# Nanobody design against ribonuclease P protein

The target is the ribonuclease P protein component from Enterobacterales.

Target sequence: MSQFGLSRELRLLTTRHFKFVFEYPKRVSTRYITILSRFNKRNHPRIGLTVSKKNIKYAHERNRVKRLIRDSFRKNQYQLAEMDFIVIAKIGVSKVDNNELTGILERLWHHHYRLHQKY

Starting nanobody, numbered sequentially along the chain: EVQLVESGGGLVQTGDSLRLSCAASGSIDSIYVLAWFRQAPGKQRELVARVLLTGSIRYADFAKVRFTISRDTAKQTVYLQMSSLRPEDTAVYYCAVLRFSNTYWGQGTQVTVSS

The predicted pose of the binder on its target:
Amino acid sequence: MSQFGLSRELRLLTTRHFKFVFEYPKRVSTRYITILSRFNKRNHPRIGLTVSKKNIKYAHERNRVKRLIRDSFRKNQYQLAEMDFIVIAKIGVSKVDNNELTGILERLWHHHYRLHQKY
Amino acid sequence: EVQLVESGGGLVQTGDSLRLSCAASGSIDSIYVLAWFRQAPGKQRELVARVLLTGSIRYADFAKVRFTISRDTAKQTVYLQMSSLRPEDTAVYYCAVLRFSNTYWGQGTQVTVSS
């Protein structure tokens, strides 16, 4: 397991993995990021990313956004329930700086946590 | 501001059991994930176990057979029952309150397991 990235077991890797979430997701959206979630049958969360050329033209910006999302997930993985998450980067997100994007992600993780709590 | 006080560490022999306690005080409101981490000399701090407000528990692989995390919600206290201790369990054990914006740490309690 690489200490610099997410292990394969923490990732959604296949079309089937993504389809599982898309079938019955809980959805929380902001202007720049949507997070979908669905309970899995594992003992840990998993993450998949949708960061397209359609929404973010330049590769270095797509890589920055992907890194920030993965870092946020990794740092918060112990707070998250056993859910599969899909994080969708929307048009305009490349203009959002690192601190603001991190804040958006943390608030979205918090919202999904509350949905699990049934409050 | 959250304050965390660990207790229960000490020197024990291989095979012994030990119970750690951590009392959290201060402004702990709607989100509190209580956890134990440990740090052995020369190693990175690692999760031992955490418990969500719902009672859902996650253990690190090394801990899930020999260690039990529990909480007293009314007292904002988390416990770690450690059984069948081994020399490789020697570490400073830290209580933590995990939030999505930050983590609060206790000062740690030393656990030393002699052969």
């Amino acid at each position: 397991m690489s200490q610099f990235g997410l292990s394969r077991e923490l990732r959604l890797l296949t079309t089937r993995h993504f389809k599982f979430v898309f079938e019955y997701p809980k959805r929380v959206s902001t202007r720049y990021i949507t997070i979908l979630s669905r309970f899995n049958k594992r003992n840990h969360p998993r993450i998949g990313l949708t960061v397209s050329k359609k929404n973010i033209k330049y590769a270095h910006e797509r890589n920055r956004v992907k890194r920030l999302i993965r870092d946020s997930f990794r740092k918060n993985q112990y707070q998250l329930a056993e859910m599969d998450f899909i994080v969708i980067a929307k048009i305009g997100v490349s203009k959002v700086d690192n601190n603001e994007l991190t804040g958006i992600l943390e608030r979205l993780w918090h919202h999904h946590y509350r949905l699990h709590q049934k409050y | 501001e959250v304050q965390l006080v660990e207790s229960g560490g000490g020197l024990v022999q291989t095979g012994d059991s030990l119970r750690l306690s951590c009392a959290a005080s201060g402004s702990i409101d709607s989100i509190y994930v209580l956890a134990w981490f440990r740090q052995a000399p020369g190693k990175q701090r690692e999760l031992v176990a955490r418990v969500l407000l719902t009672g859902s528990i996650r253990y690190a692989d090394f801990a899930k057979v020999r260690f039990t995390i529990s909480r007293d919600t009314a007292k904002q206290t988390v416990y770690l029952q450690m059984s069948s201790l081994r020399p490789e369990d020697t570490a400073v054990y830290y209580c933590a309150v995990l939030r999505f914006s930050n983590t609060y740490w206790g000062q740690g309690t030393q656990v030393t397991v002699s052969s």

All structures and binding effects here are computed predictions, not experimental measurements.

## Round 1: L53T/T54Q/R58I/R99A

L53T/T54Q/R58I/R99A is predicted to be deleterious. In the binder's CDR2, position 58 trades target H44 and Y78 for N43 and E82, while T53 hydrogen-bonds to target Y113. Binder R50 loses its salt bridge to E82, and CDR3 position 99 its backbone hydrogen bond to target Q79. These polar losses may outweigh the gains.

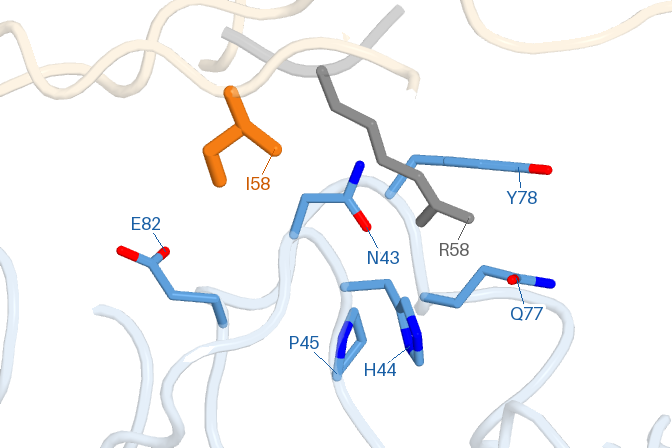
R58I near target N43, H44, Y78 and E82, with the old side chain gray, the new one orange and target residues blue. Dashes in these pictures mark polar contacts in a single prediction; the text counts only contacts that most of the models share.

## Round 2: T54S/F100G

T54S/F100G is predicted to be harmful. The binder's F100 ring lies among target N76, Q79, L80, W109, H110 and Y113, whereas glycine offers only a backbone hydrogen bond to Q79. S54 adds one to target Q117, apparently too little compensation in this setting.

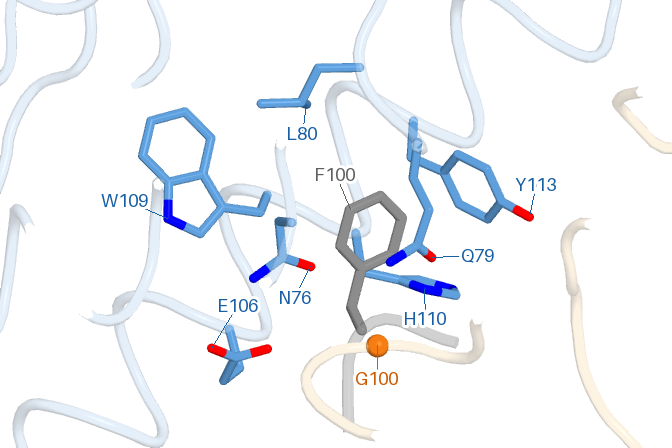
F100G with target N76, Q79, W109, H110 and Y113.

## Round 3: L53I/S56T

The predicted effect of L53I/S56T is neutral, so the starting design remains the running best. Binder position 53 loosens against target Q117, and position 56 gives up a faint contact with target E82. Binder Y32 replaces I31 against target Y113, plausibly an even trade.

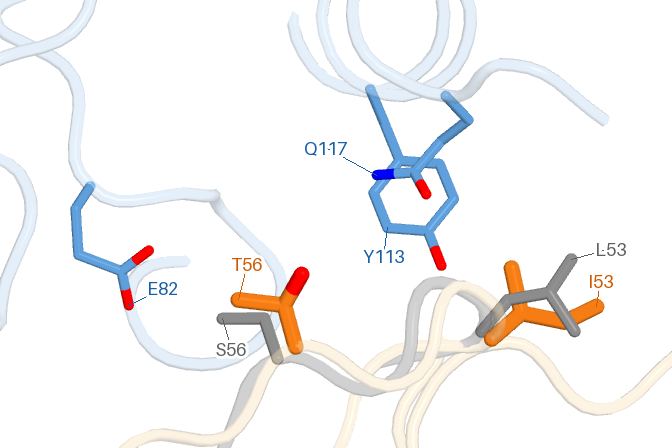
L53I/S56T with target E82, Y113 and Q117.

## Round 4: S30Y/R58A

S30Y/R58A is predicted to be strongly deleterious. No reliable binding arrangement emerges, so the new contacts are unknown. Binder S30 has no steady partner to lose, but alanine removes the long side chain that reaches target H44 and Y78.

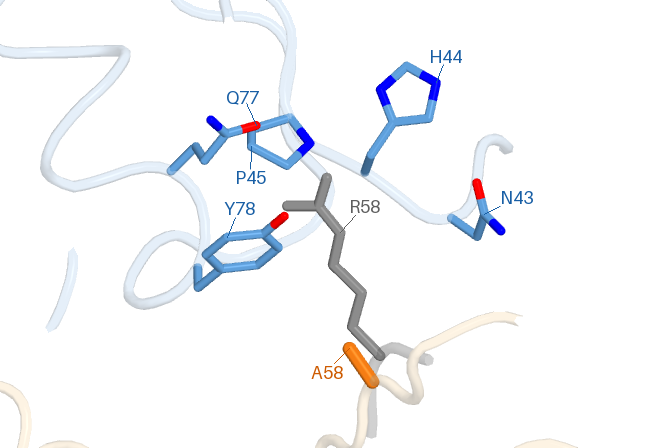
R58A with target N43, H44 and Y78.

## Round 5: S30Q/R58A

S30Q/R58A is also predicted to be harmful, though less severely. Binder A58 only grazes target N43, and Q30 finds no partner, suggesting that losing the arginine is costly. Only position 30 differs from round 4, so tyrosine there accounts for the extra damage, for reasons the contacts do not show.

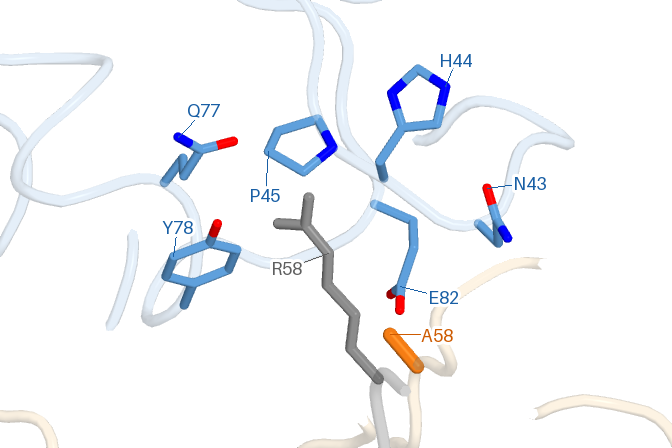
R58A with target N43, H44, Y78 and E82.

## Round 6: L52F/S56D/L98F

For L52F/S56D/L98F, the prediction is deleterious. Binder position 52 moves from target Q79 to Y113, D56 has no partner, and F98 keeps leucine's contacts with target Y78 and Q79. Binder R58 gains a salt bridge to E82 but leaves Y78, and F100 leaves target L80. The larger rings may disturb their neighbors' fit.

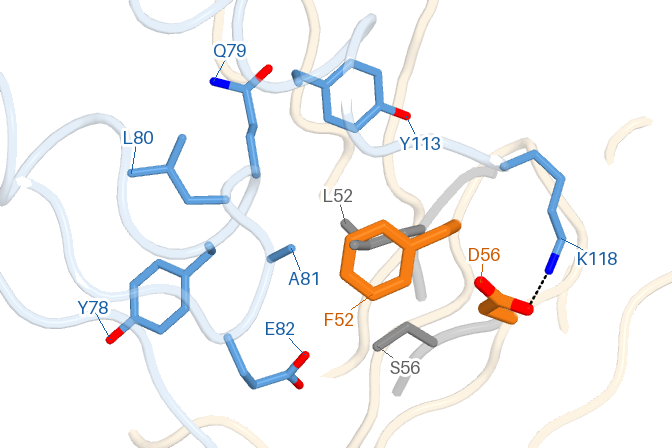
L52F/S56D with target Q79, E82 and Y113.

## Round 7: L53Q/L98F

L53Q/L98F is predicted to be harmful. Binder Q53 only brushes target Q117, where leucine sits firmly, and F98 again meets Y78 and Q79. Binder F100 takes over R99's backbone hydrogen bond to Q79 but loses its packing against N76 and Q79, which may contribute.

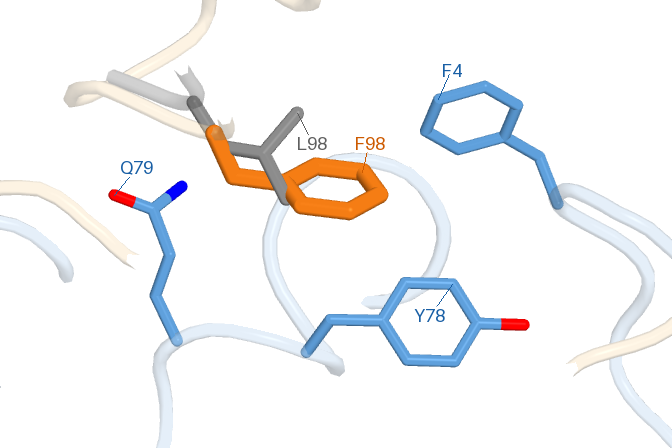
L98F with target F4, Y78 and Q79.

## Round 8: L53S/F100G

L53S/F100G is predicted to be very harmful, and the complex cannot be modelled with confidence. Removing both the binder leucine beside target Q117 and the ring beside W109, H110 and Y113 may strip too much nonpolar surface at once.

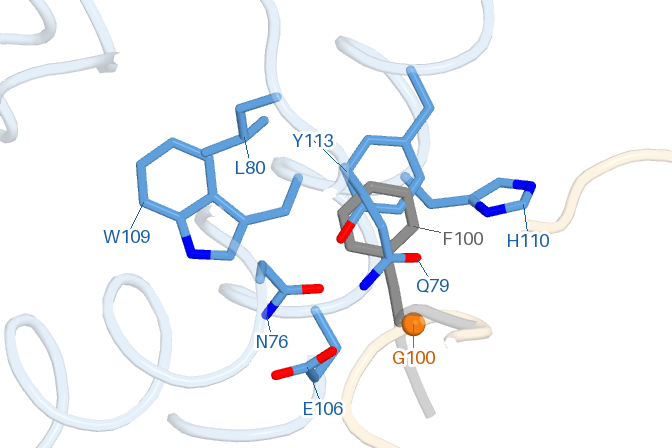
F100G with target Q79, W109, H110 and Y113.

## Round 9: I31Y/L53R/F100G

I31Y/L53R/F100G is predicted to be deleterious. In CDR1, binder position 31 exchanges packing against target H110 and Y113 for a hydrogen bond to R114. R53 only skims target Q117 and K118, and G100 holds Q79 through its backbone. The new polar contacts seem not to repay the lost packing.

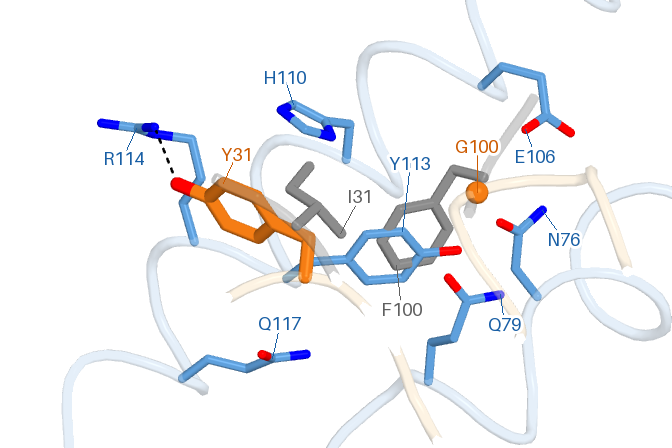
I31Y/F100G with target Q79, H110, Y113 and R114.

## Round 10: T54Y/R58T

The model predicts T54Y/R58T to be harmful. Binder Y54 keeps the contact with target Q117. T58 leaves target H44 and Y78 for N43 and a hydrogen bond to E82, while binder I31 loses Y113. A short polar side chain appears a poor substitute for arginine.

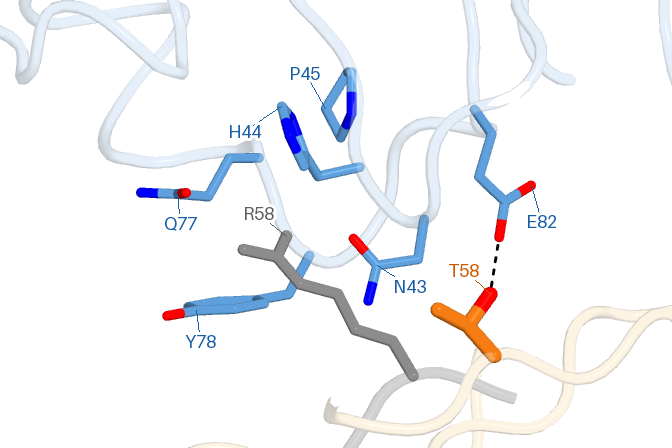
R58T with target N43, H44, Y78 and E82.

## Round 11: L52V/T54Q/N102T

L52V/T54Q/N102T is predicted to be beneficial and becomes the running best. Binder V52 meets target Y113 instead of Q79, and Q54's longer amide side chain adds a hydrogen bond to Q117. T102, like the asparagine it replaces, has no steady partner. Binder S56 gains target K118 and F37 gains target F4. These gains apparently outweigh R50's lost bonds to L80 and E82, though no single change can be credited.

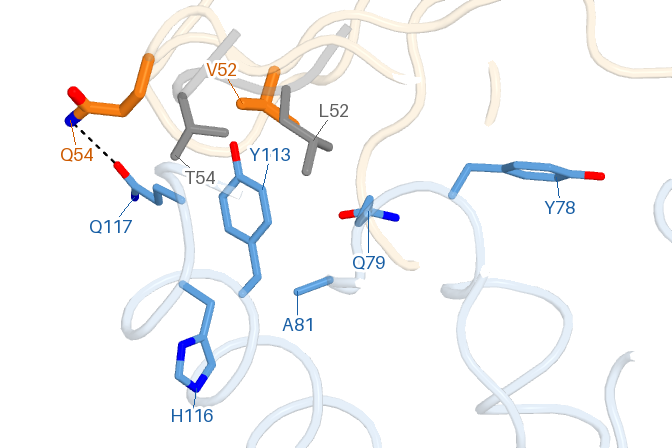
L52V/T54Q with target Q79, Y113 and Q117.

## Round 12: V52F/L53V

V52F/L53V is predicted to be strongly deleterious. Both binder positions stay near target Y113, but the nanobody shifts. Binder Y32 gains target H110 and R50 regains E82, while S56 loses its hydrogen bonds to the backbone of target K118 and Y119. Releasing the target's tail may explain part of the drop.

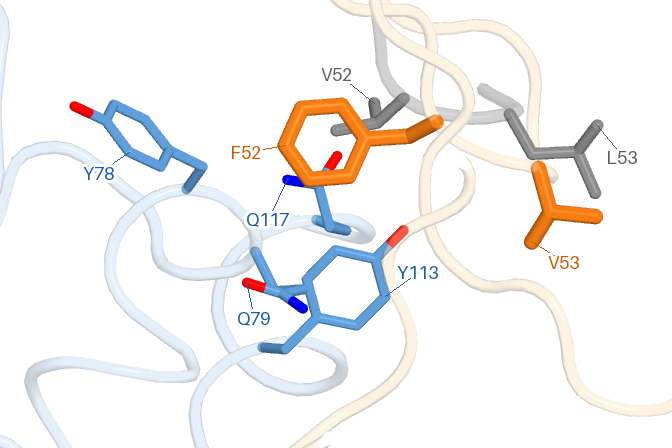
V52F/L53V with target Q79, Y113 and Q117.

## Round 13: L98F/T103D

L98F/T103D is predicted to be helpful and is carried forward. Binder F98 stays against target Y78, and D103 stays marginally near target F4. Binder I31 and S101 gain backbone hydrogen bonds to target Q79 and N76, respectively, while Q54 lets go of Q117. An aromatic ring plausibly suits Y78, but rounds 6 and 7 suggest that any benefit depends on the accompanying residues.

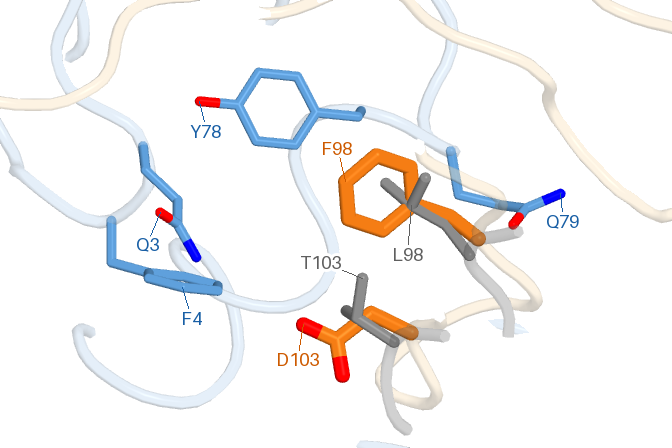
L98F/T103D with target Q3, F4, Y78 and Q79.

## Round 14: V33I/R50H/F98Y/F100A

V33I/R50H/F98Y/F100A is predicted to be very harmful, leaving no trustworthy model of the complex. All four binder positions touch target Y78 or Q79 in the running best, including R50's hydrogen bond to the Y78 backbone. Altering them together probably disrupts this central patch.

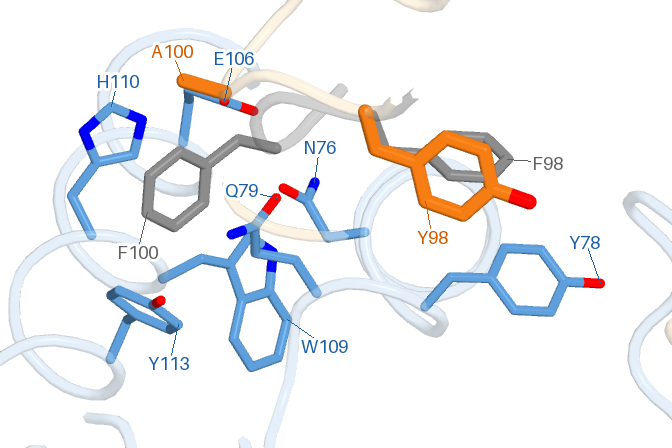
F98Y/F100A laid onto the running best's pose, with target Y78, Q79, H110 and Y113.

## Round 15: V52F/S56D/I57T/F100G

V52F/S56D/I57T/F100G is predicted to be beneficial, giving a new running best. The nanobody shifts: F52 lies against target R114 and L115, and the previously unpartnered position 56 forms a salt bridge with R114. Position 57 still has no steady contact. G100 keeps the backbone hydrogen bond to Q79, while binder Y32 takes over target H110 and Y113 from the missing ring.

F52, D56 and G100 have each appeared in poorer designs. They may work here because the shifted arrangement gives F52 and D56 partners and lets Y32 stand in for F100.

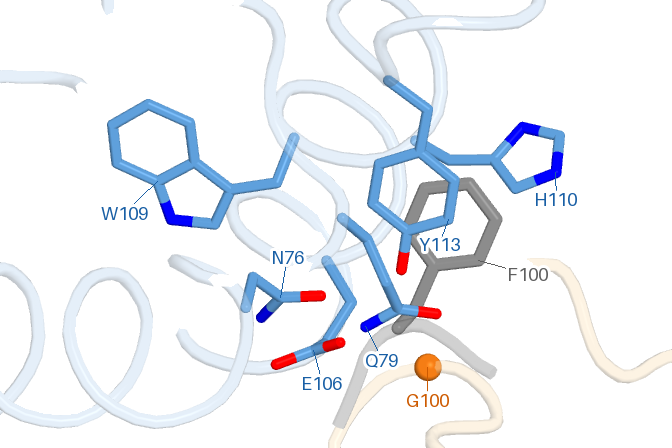
F100G with target Q79, W109, H110 and Y113.

## Round 16: F52Y/R58Y/F98I

F52Y/R58Y/F98I is predicted to be highly deleterious, with no dependable placement of the nanobody. It removes binder R58's salt bridge to target E82, adds a hydroxyl to the ring beside R114 and L115, and takes away the ring against Y78 and Q79. Any of these could be responsible.

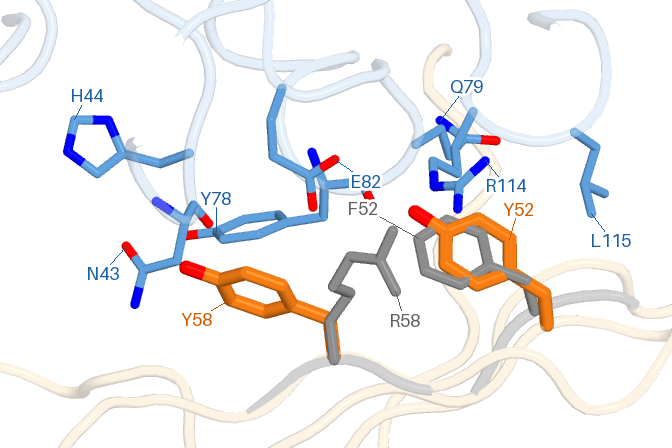
F52Y/R58Y laid onto the running best's pose, with target E82, R114 and L115.

## Round 17: I31Y/D103S

I31Y/D103S is predicted to be helpful and is kept. Neither binder position has a steady target contact before or after. Binder S101 gains a backbone hydrogen bond to target E106, so the effect may be indirect; the contacts explain little more.

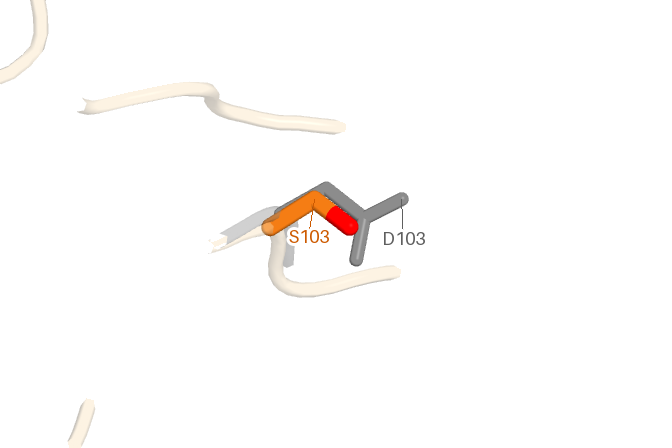
D103S, with no target residue close enough to draw.

## The resulting design

The round 17 design is the best overall. It is predicted to be far better than the start, with a confidently modelled interface, and carries I31Y/L52F/T54Q/S56D/I57T/L98F/F100G/N102T/T103S.

Final sequence: EVQLVESGGGLVQTGDSLRLSCAASGSIDSYYVLAWFRQAPGKQRELVARVFLQGDTRYADFAKVRFTISRDTAKQTVYLQMSSLRPEDTAVYYCAVFRGSTSYWGQGTQVTVSS

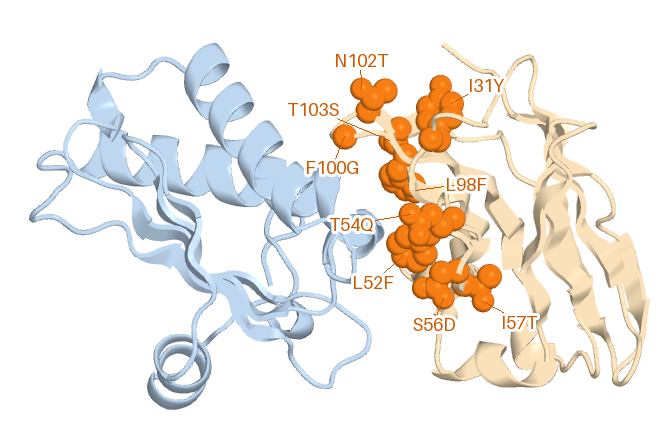
The final complex, with the target pale blue, the binder pale orange and side chains that differ from the start as orange spheres.

## What this target wants from a binder

The predictions favor a hydrophobic and aromatic surface around target Y78 and Q79, supplied by binder V33, F37, L47 and F98. Binder R50 adds a hydrogen bond to the Y78 backbone, G100 bonds to Q79 through its own backbone, and the small, polar S101 bonds to target N76 and E106.

Target H110 and Y113 appear to want an aromatic partner, first binder F100 and finally Y32. Beside them, binder F52 covers target R114, while L53 and Q54 rest against L115. Complementary charges complete the site, with binder D56 facing target R114 and binder R58 facing target E82.

The predictions argue against replacing R58, since every design that does so fares worse, and against tyrosine at position 30. Small or polar replacements for L53 also appear only in poorer designs. F52, D56, F98 and G100 are favored in the final combination, and should not be assumed to help separately.